# Side-chain changes in a nanobody against a bacterial toxin

The target was the toxin component of a toxin-antitoxin system from Actinomycetota, possibly a single domain of it.

Target sequence: MKIHESARKHGVADEDIVHAIDHALVIDDIGEEPDRWLVLGPDRAANMLEVVVLTTVEGTQLAIHAMRMRPAYEQLLRS

The site combined a strand of hydrophobic and acidic residues with the loop after it, a second strand and a helix near the C-terminus. The binder was a 123-residue nanobody (VHH).

Starting nanobody: EVQLLESGGGEVQPGGSLRLSCAASGFSIDYLKMSWYRQAPGKQREWVSVISYGDKTKYAESVKGRFTISRDNAKNTLYLQMSSLRAEDTAVYYCAKKIKIFPGGYTRDKTYWGQGTLVTVKP

Numbering runs sequentially along each chain, following no antibody scheme. The nanobody's CDR2 and CDR3 loops made backbone hydrogen bonds to the target strand L25–G31, while CDR1 and the N-terminus reached the target helix around A72–L76.

Nothing was assayed: all structures and effects on binding were a model's predictions. Each step altered the reference, meaning the best design so far, and was compared with it.

## Step 1: K33→W

In CDR1, K33 lay against target D29 and I30 and formed a salt bridge with D29. With K33→W engineered in, the target was predicted to find the nanobody a far looser partner. The variant could not be placed reliably and was dropped. Losing the positive charge, adding a bulky ring, or both probably spoiled the fit to this acidic patch.

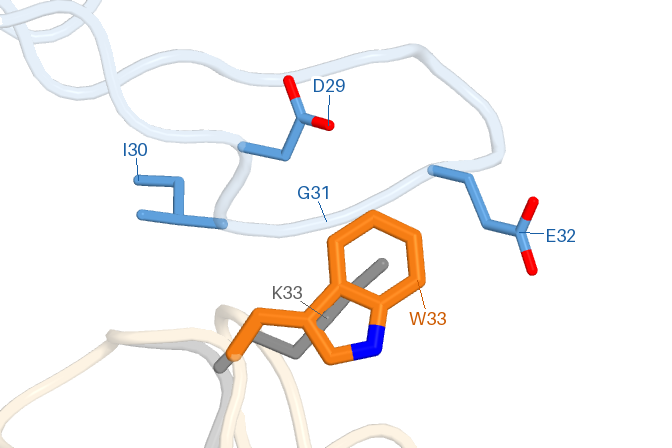
K33→W near target D29, I30, G31 and E32, with the old side chain gray, the new one orange and target residues blue. In every panel, a dashed line is a polar contact in that particular model; the text counts only contacts that most of the models share.

## Step 2: K98→R

K98, in CDR3, only grazed target D28. Under K98→R, predicted binding was essentially unaffected, and the reference stayed. Arginine's contact with D28 was just as faint, so exchanging one positive residue for another apparently mattered little.

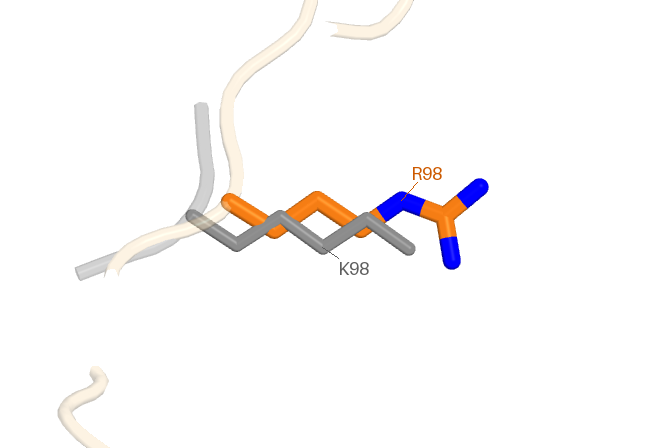
K98→R, with no target residue near enough to draw.

## Step 3: D30→E

D30, in CDR1, brushed target R70 and Y73. Judged against the reference, the D30→E variant's modelled hold was firmer, and it became the new reference.

E30 itself only skimmed Y73, but its neighbours' contacts shifted. Binder S28 gained a backbone hydrogen bond with target A72, L32 met target Y73, and K33 added a salt bridge to target E32. Binder K56 no longer sat near the like-charged target R36, while S28 and Y31 lost their packing against target Y73 and I30, respectively. The benefit was probably indirect, through a reseating of CDR1.

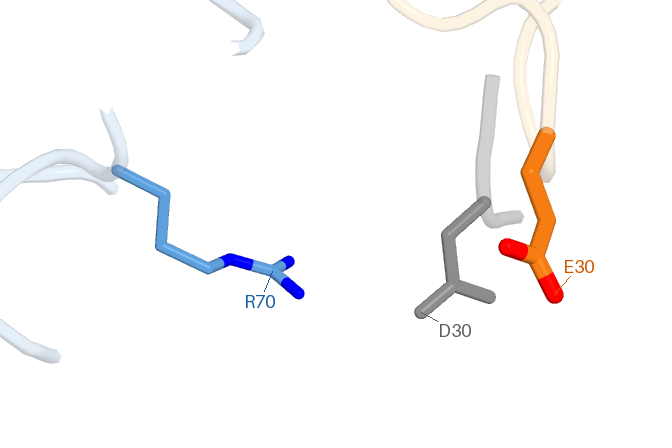
D30→E beside target R70.

## Step 4: Y53→D

In CDR2, Y53 shared a backbone hydrogen bond with target I30 and rested against I30 and R36. The computed result for Y53→D was weaker binding, so tyrosine stayed.

Aspartate kept those contacts and added a salt bridge and a backbone hydrogen bond to R36, although binder K56 again approached that arginine. An exposed ion pair competes with water, and this one may not have repaid the loss of a broad aromatic surface.

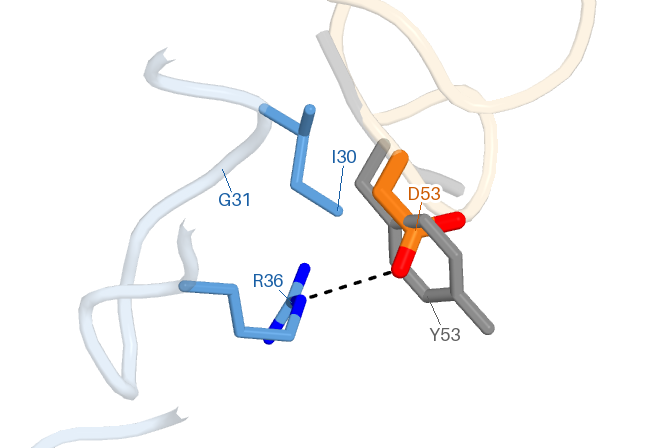
Y53→D with target I30, G31 and R36.

## Step 5: K100→V

K100, in CDR3, paired its backbone with target I27 and leaned on that residue. K100→V made predicted binding far weaker and was discarded. No dependable bound arrangement emerged, leaving no contacts to inspect. Valine usually suits strands, but its branch next to the backbone may have crowded this particular pairing.

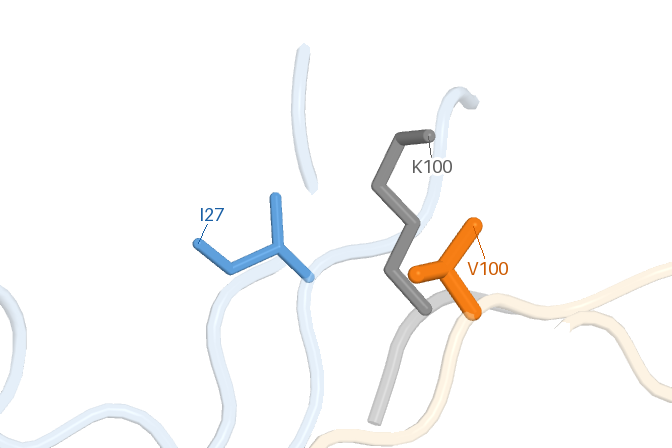
K100→V next to target I27.

## Step 6: K110→Q

Later in CDR3, K110 lightly touched target R78 and S79. With K110→Q built in, the nanobody was expected to be a looser partner, and lysine was retained. Glutamine made no lasting target contact. Losing such marginal contacts did not readily explain the decline.

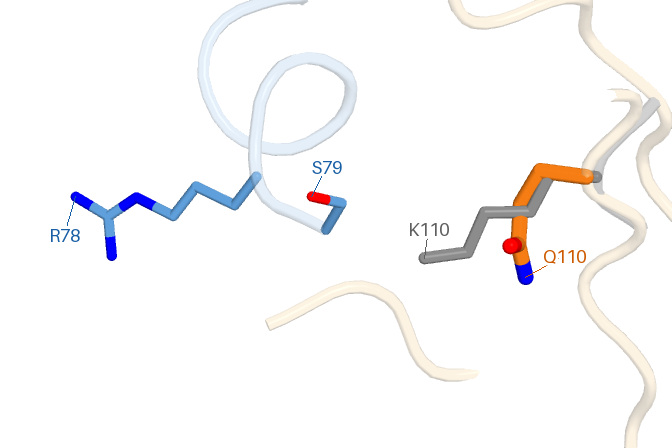
K110→Q near target R78 and S79.

## Step 7: F102→V

F102, in CDR3, made a backbone hydrogen bond with target L25 and lay against L25 and I27. Under F102→V, computed binding was better, and the change was carried forward.

Valine preserved these contacts, and binder Y112 gained a hydrogen bond to target S79. A compact, strand-favoring side chain may have supported the backbone pairing while still covering the hydrophobic patch.

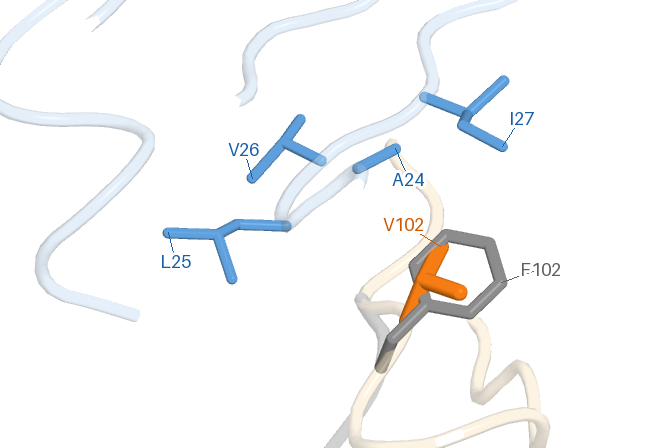
F102→V alongside target A24, L25, V26 and I27.

## Step 8: I101→V and Y112→F

In CDR3, I101 skimmed target L25 and V26, while Y112 hydrogen-bonded to target S79. Against the reference, the variant with I101→V and Y112→F had a firmer predicted hold, and both changes were kept.

V101 retained the same faint contacts. F112, lacking the hydroxyl, lost the hydrogen bond and just brushed target L76. These contacts did not account for the gain, and neither change could be credited alone.

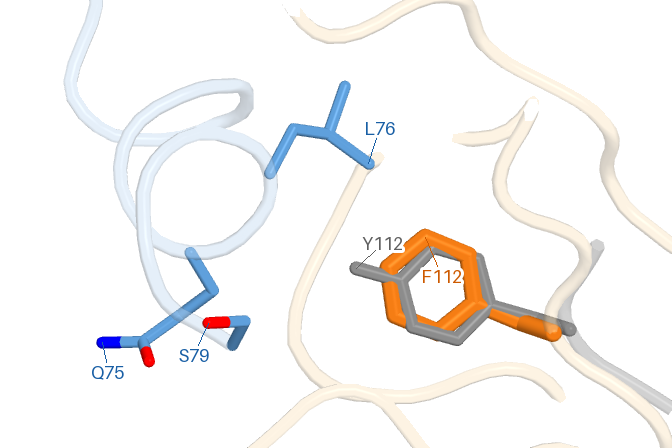
Y112→F with target Q75, L76 and S79.

## Step 9: K33→Y

Binder K33 now formed salt bridges with target D29 and E32, besides resting on D29 and I30. Computation for K33→Y gave far weaker binding, so lysine remained. As with tryptophan, the model found no trustworthy placement. Both aromatic replacements suggested that this patch favored a slender, positive side chain, though neither separated charge from shape.

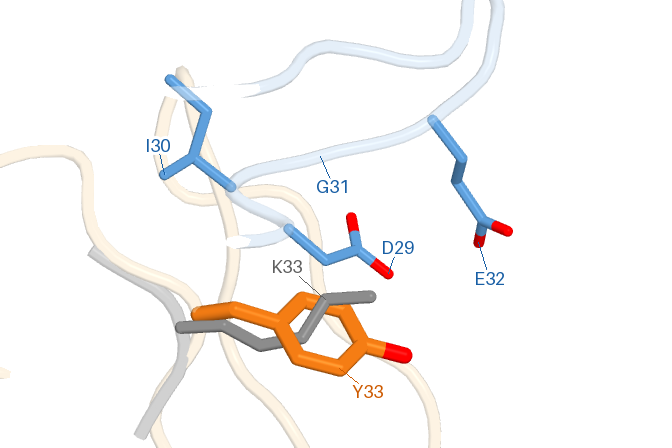
K33→Y near target D29, I30, G31 and E32.

## Step 10: Y53→Q and K56→N

In CDR2, Y53 lay against target I30 and R36, and K56 hydrogen-bonded to the backbone of target E32 and E33. Together, Y53→Q and K56→N made modelled binding far weaker, and neither was kept.

Q53 retained the backbone bond and packing with I30 but traded packing against R36 for a hydrogen bond. The shorter N56 had no persistent target contact. Losing the ring, lysine's reach to the loop, or both could have been responsible.

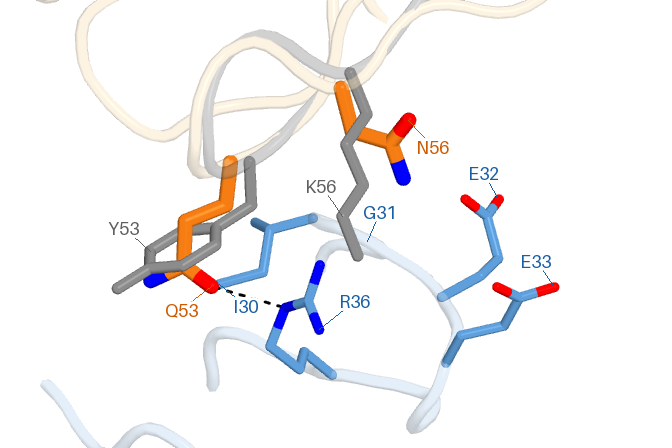
Y53→Q and K56→N with target I30, G31, E32, E33 and R36.

## Step 11: K100→Y

Binder K100 still met target I27 through packing and a backbone hydrogen bond. With K100→Y introduced, the target was predicted to find a roughly unchanged partner, and the reference stood. Tyrosine kept both interactions, suggesting that lysine's charge was dispensable and that valine's difficulty lay in its shape.

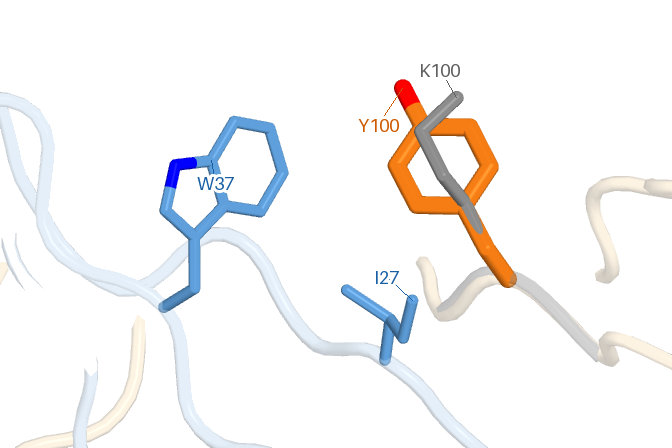
K100→Y beside target I27 and W37.

## Step 12: G26→N

G26, in CDR1, made glancing contact with target A72 and Q75. Under G26→N, predicted binding was about the same, so glycine stayed. Asparagine settled against Q75, but contact between polar residues at the rim probably offered little over contact with water.

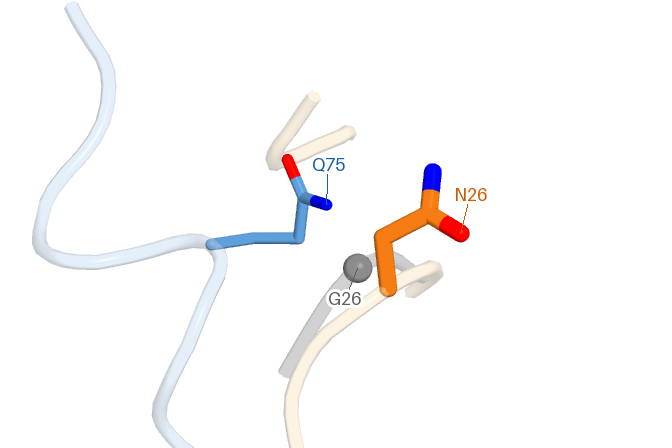
G26→N next to target Q75.

## Step 13: Y31→F

By now Y31, in CDR1, only grazed target I30. Compared with the reference, the Y31→F variant's computed hold was neither clearly firmer nor looser, and it was not adopted. Phenylalanine grazed I30 too, implying that the hydroxyl contributed little.

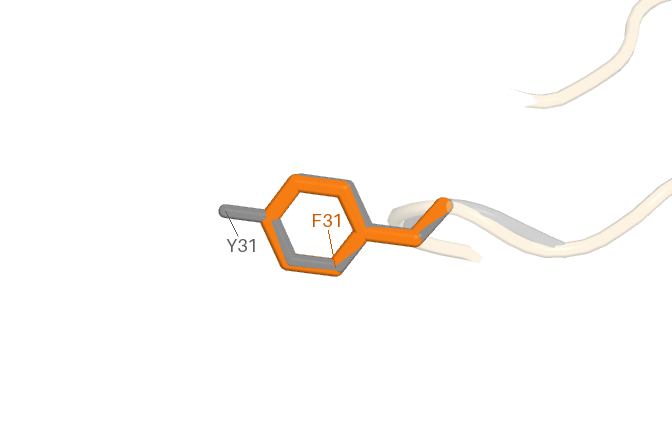
Y31→F, with no target residue close enough to show.

## Step 14: K100→M

This change replaced binder K100, the backbone partner of target I27, with a similarly flexible but uncharged residue. The calculation for K100→M showed practically unaltered binding, leaving the reference in place. Methionine preserved the hydrogen bond and packing, its unbranched chain plausibly standing in for lysine's hydrocarbon stem.

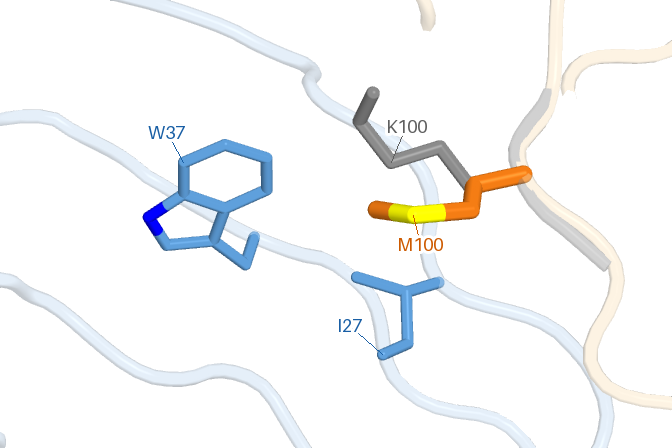
K100→M with target I27 and W37.

## Step 15: Y31→L and L32→P

In CDR1, Y31 brushed target I30 and L32 rested on target Y73. Y31→L with L32→P made predicted binding far weaker, and the pair was dropped.

L31 pressed against I30, whereas P32 left Y73 and only skimmed target D28, D29 and I30. Binder V2, F27 and S28 gained contacts with the target helix, evidently without compensating. Proline restricts the backbone and lacks an amide hydrogen, so it may have distorted the loop, but its effect was not isolated.

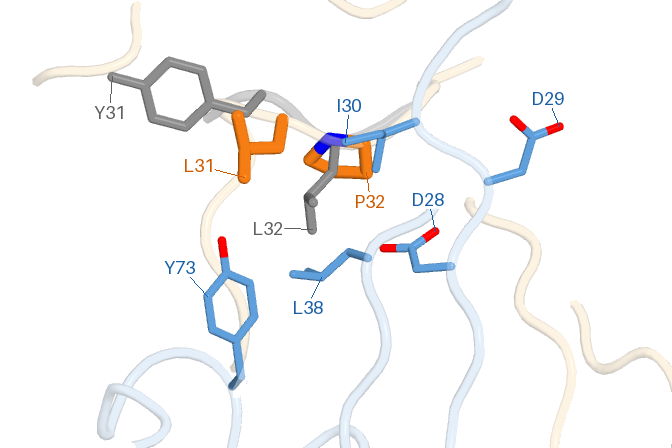
Y31→L and L32→P among target D28, D29, I30, L38 and Y73.

## Step 16: P103→V

P103, in CDR3, had no consistent contact with the target. With P103→V engineered in, the nanobody was predicted to be a tighter partner and became the reference. Valine made no regular contact either, so the interface offered no direct explanation. Removing proline's constraint may have helped the adjacent segment lie along the target strand.

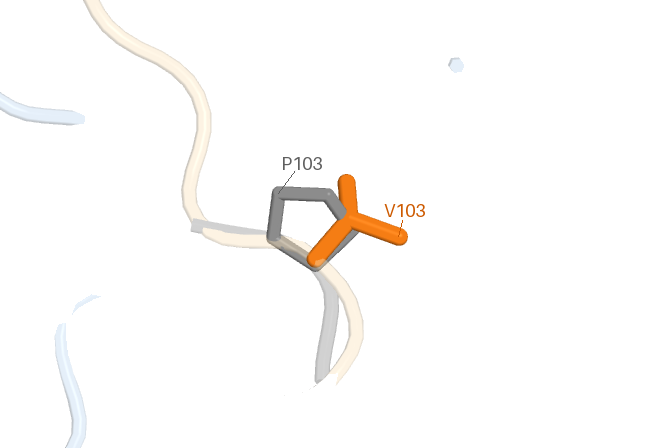
P103→V, with no target residue within drawing range.

## Step 17: L32→F

Binder L32 still sat against target Y73. Under L32→F, modelled binding was far worse, so leucine stayed.

Phenylalanine reached target D28, I30, L38, Y73 and L76, and binder K58 gained a salt bridge with target E32. More contacts need not mean a better fit: the ring may have crowded the space between strand and helix, or shielded the charged D28 from water.

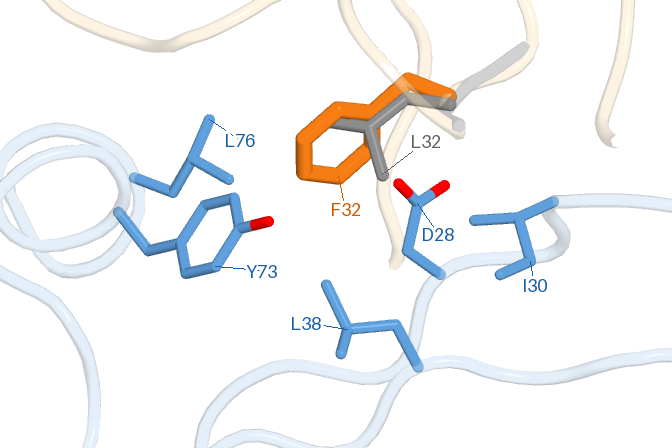
L32→F among target D28, I30, L38, Y73 and L76.

## Step 18: K100→F

Binder K100 remained against target I27, their backbones hydrogen-bonded. Judged against the reference, the K100→F variant's predicted hold was about equal, and lysine was kept. Phenylalanine maintained both interactions. Like lysine, tyrosine and methionine, it is longer than valine and unbranched at the β-carbon, which may explain why it was tolerated.

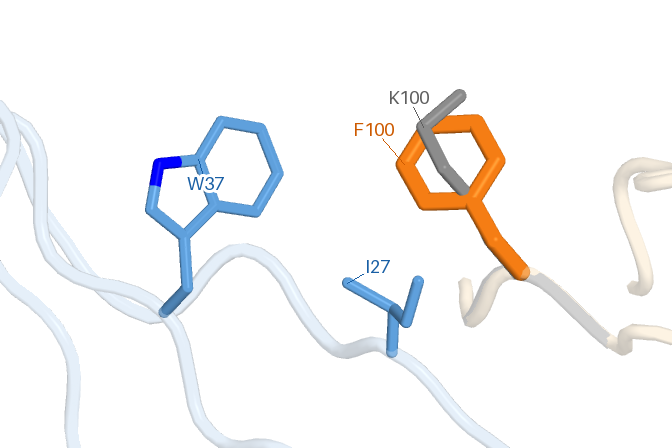
K100→F beside target I27 and W37.

## The final design

The best design was the reference from step 16, carrying D30→E, I101→V, F102→V, P103→V and Y112→F. Its predicted binding was far better than the starting nanobody's, and its interface was modelled with confidence.

Final nanobody: EVQLLESGGGEVQPGGSLRLSCAASGFSIEYLKMSWYRQAPGKQREWVSVISYGDKTKYAESVKGRFTISRDNAKNTLYLQMSSLRAEDTAVYYCAKKIKVVVGGYTRDKTFWGQGTLVTVKP

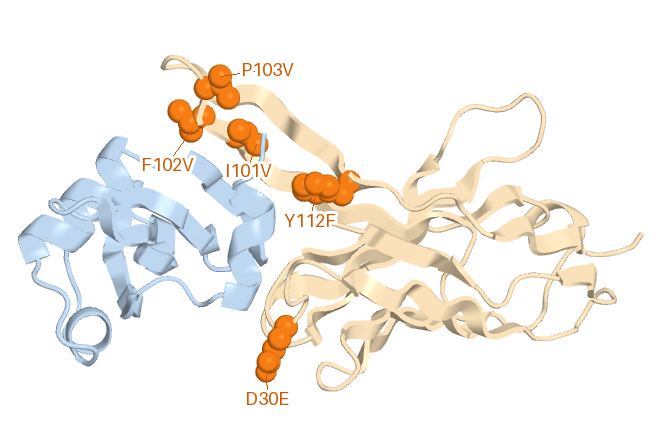
The final complex, with the target pale blue, the binder pale orange and side chains differing from the start as orange spheres.

## What this target wants from a binder

The predictions favored backbone pairing along the target strand, with binder positions 102, 100 and 53 bonded to target L25, I27 and I30, respectively. Position 102 did better with compact valine than with phenylalanine, and 53 with aromatic tyrosine than with aspartate. Position 100 accepted long or aromatic side chains, but not valine.

Positive residues met the target's acidic stretch. Binder K33 bridged target D29 and E32, and K56 reached the backbone of target E33. Binder K97 paired with target D28 and I99 covered target V26, though neither was varied. At the target helix, binder E1, V2, F27, S28 and L32 supplied the contacts, with a medium-sized hydrophobic residue preferred at 32.

Around this core, the predictions favored binder E30, V103, K110 and the V101/F112 pair, although their direct contacts were faint or absent. They disfavored aromatic replacements for K33, phenylalanine at 32, and the combinations L31/P32 and Q53/N56.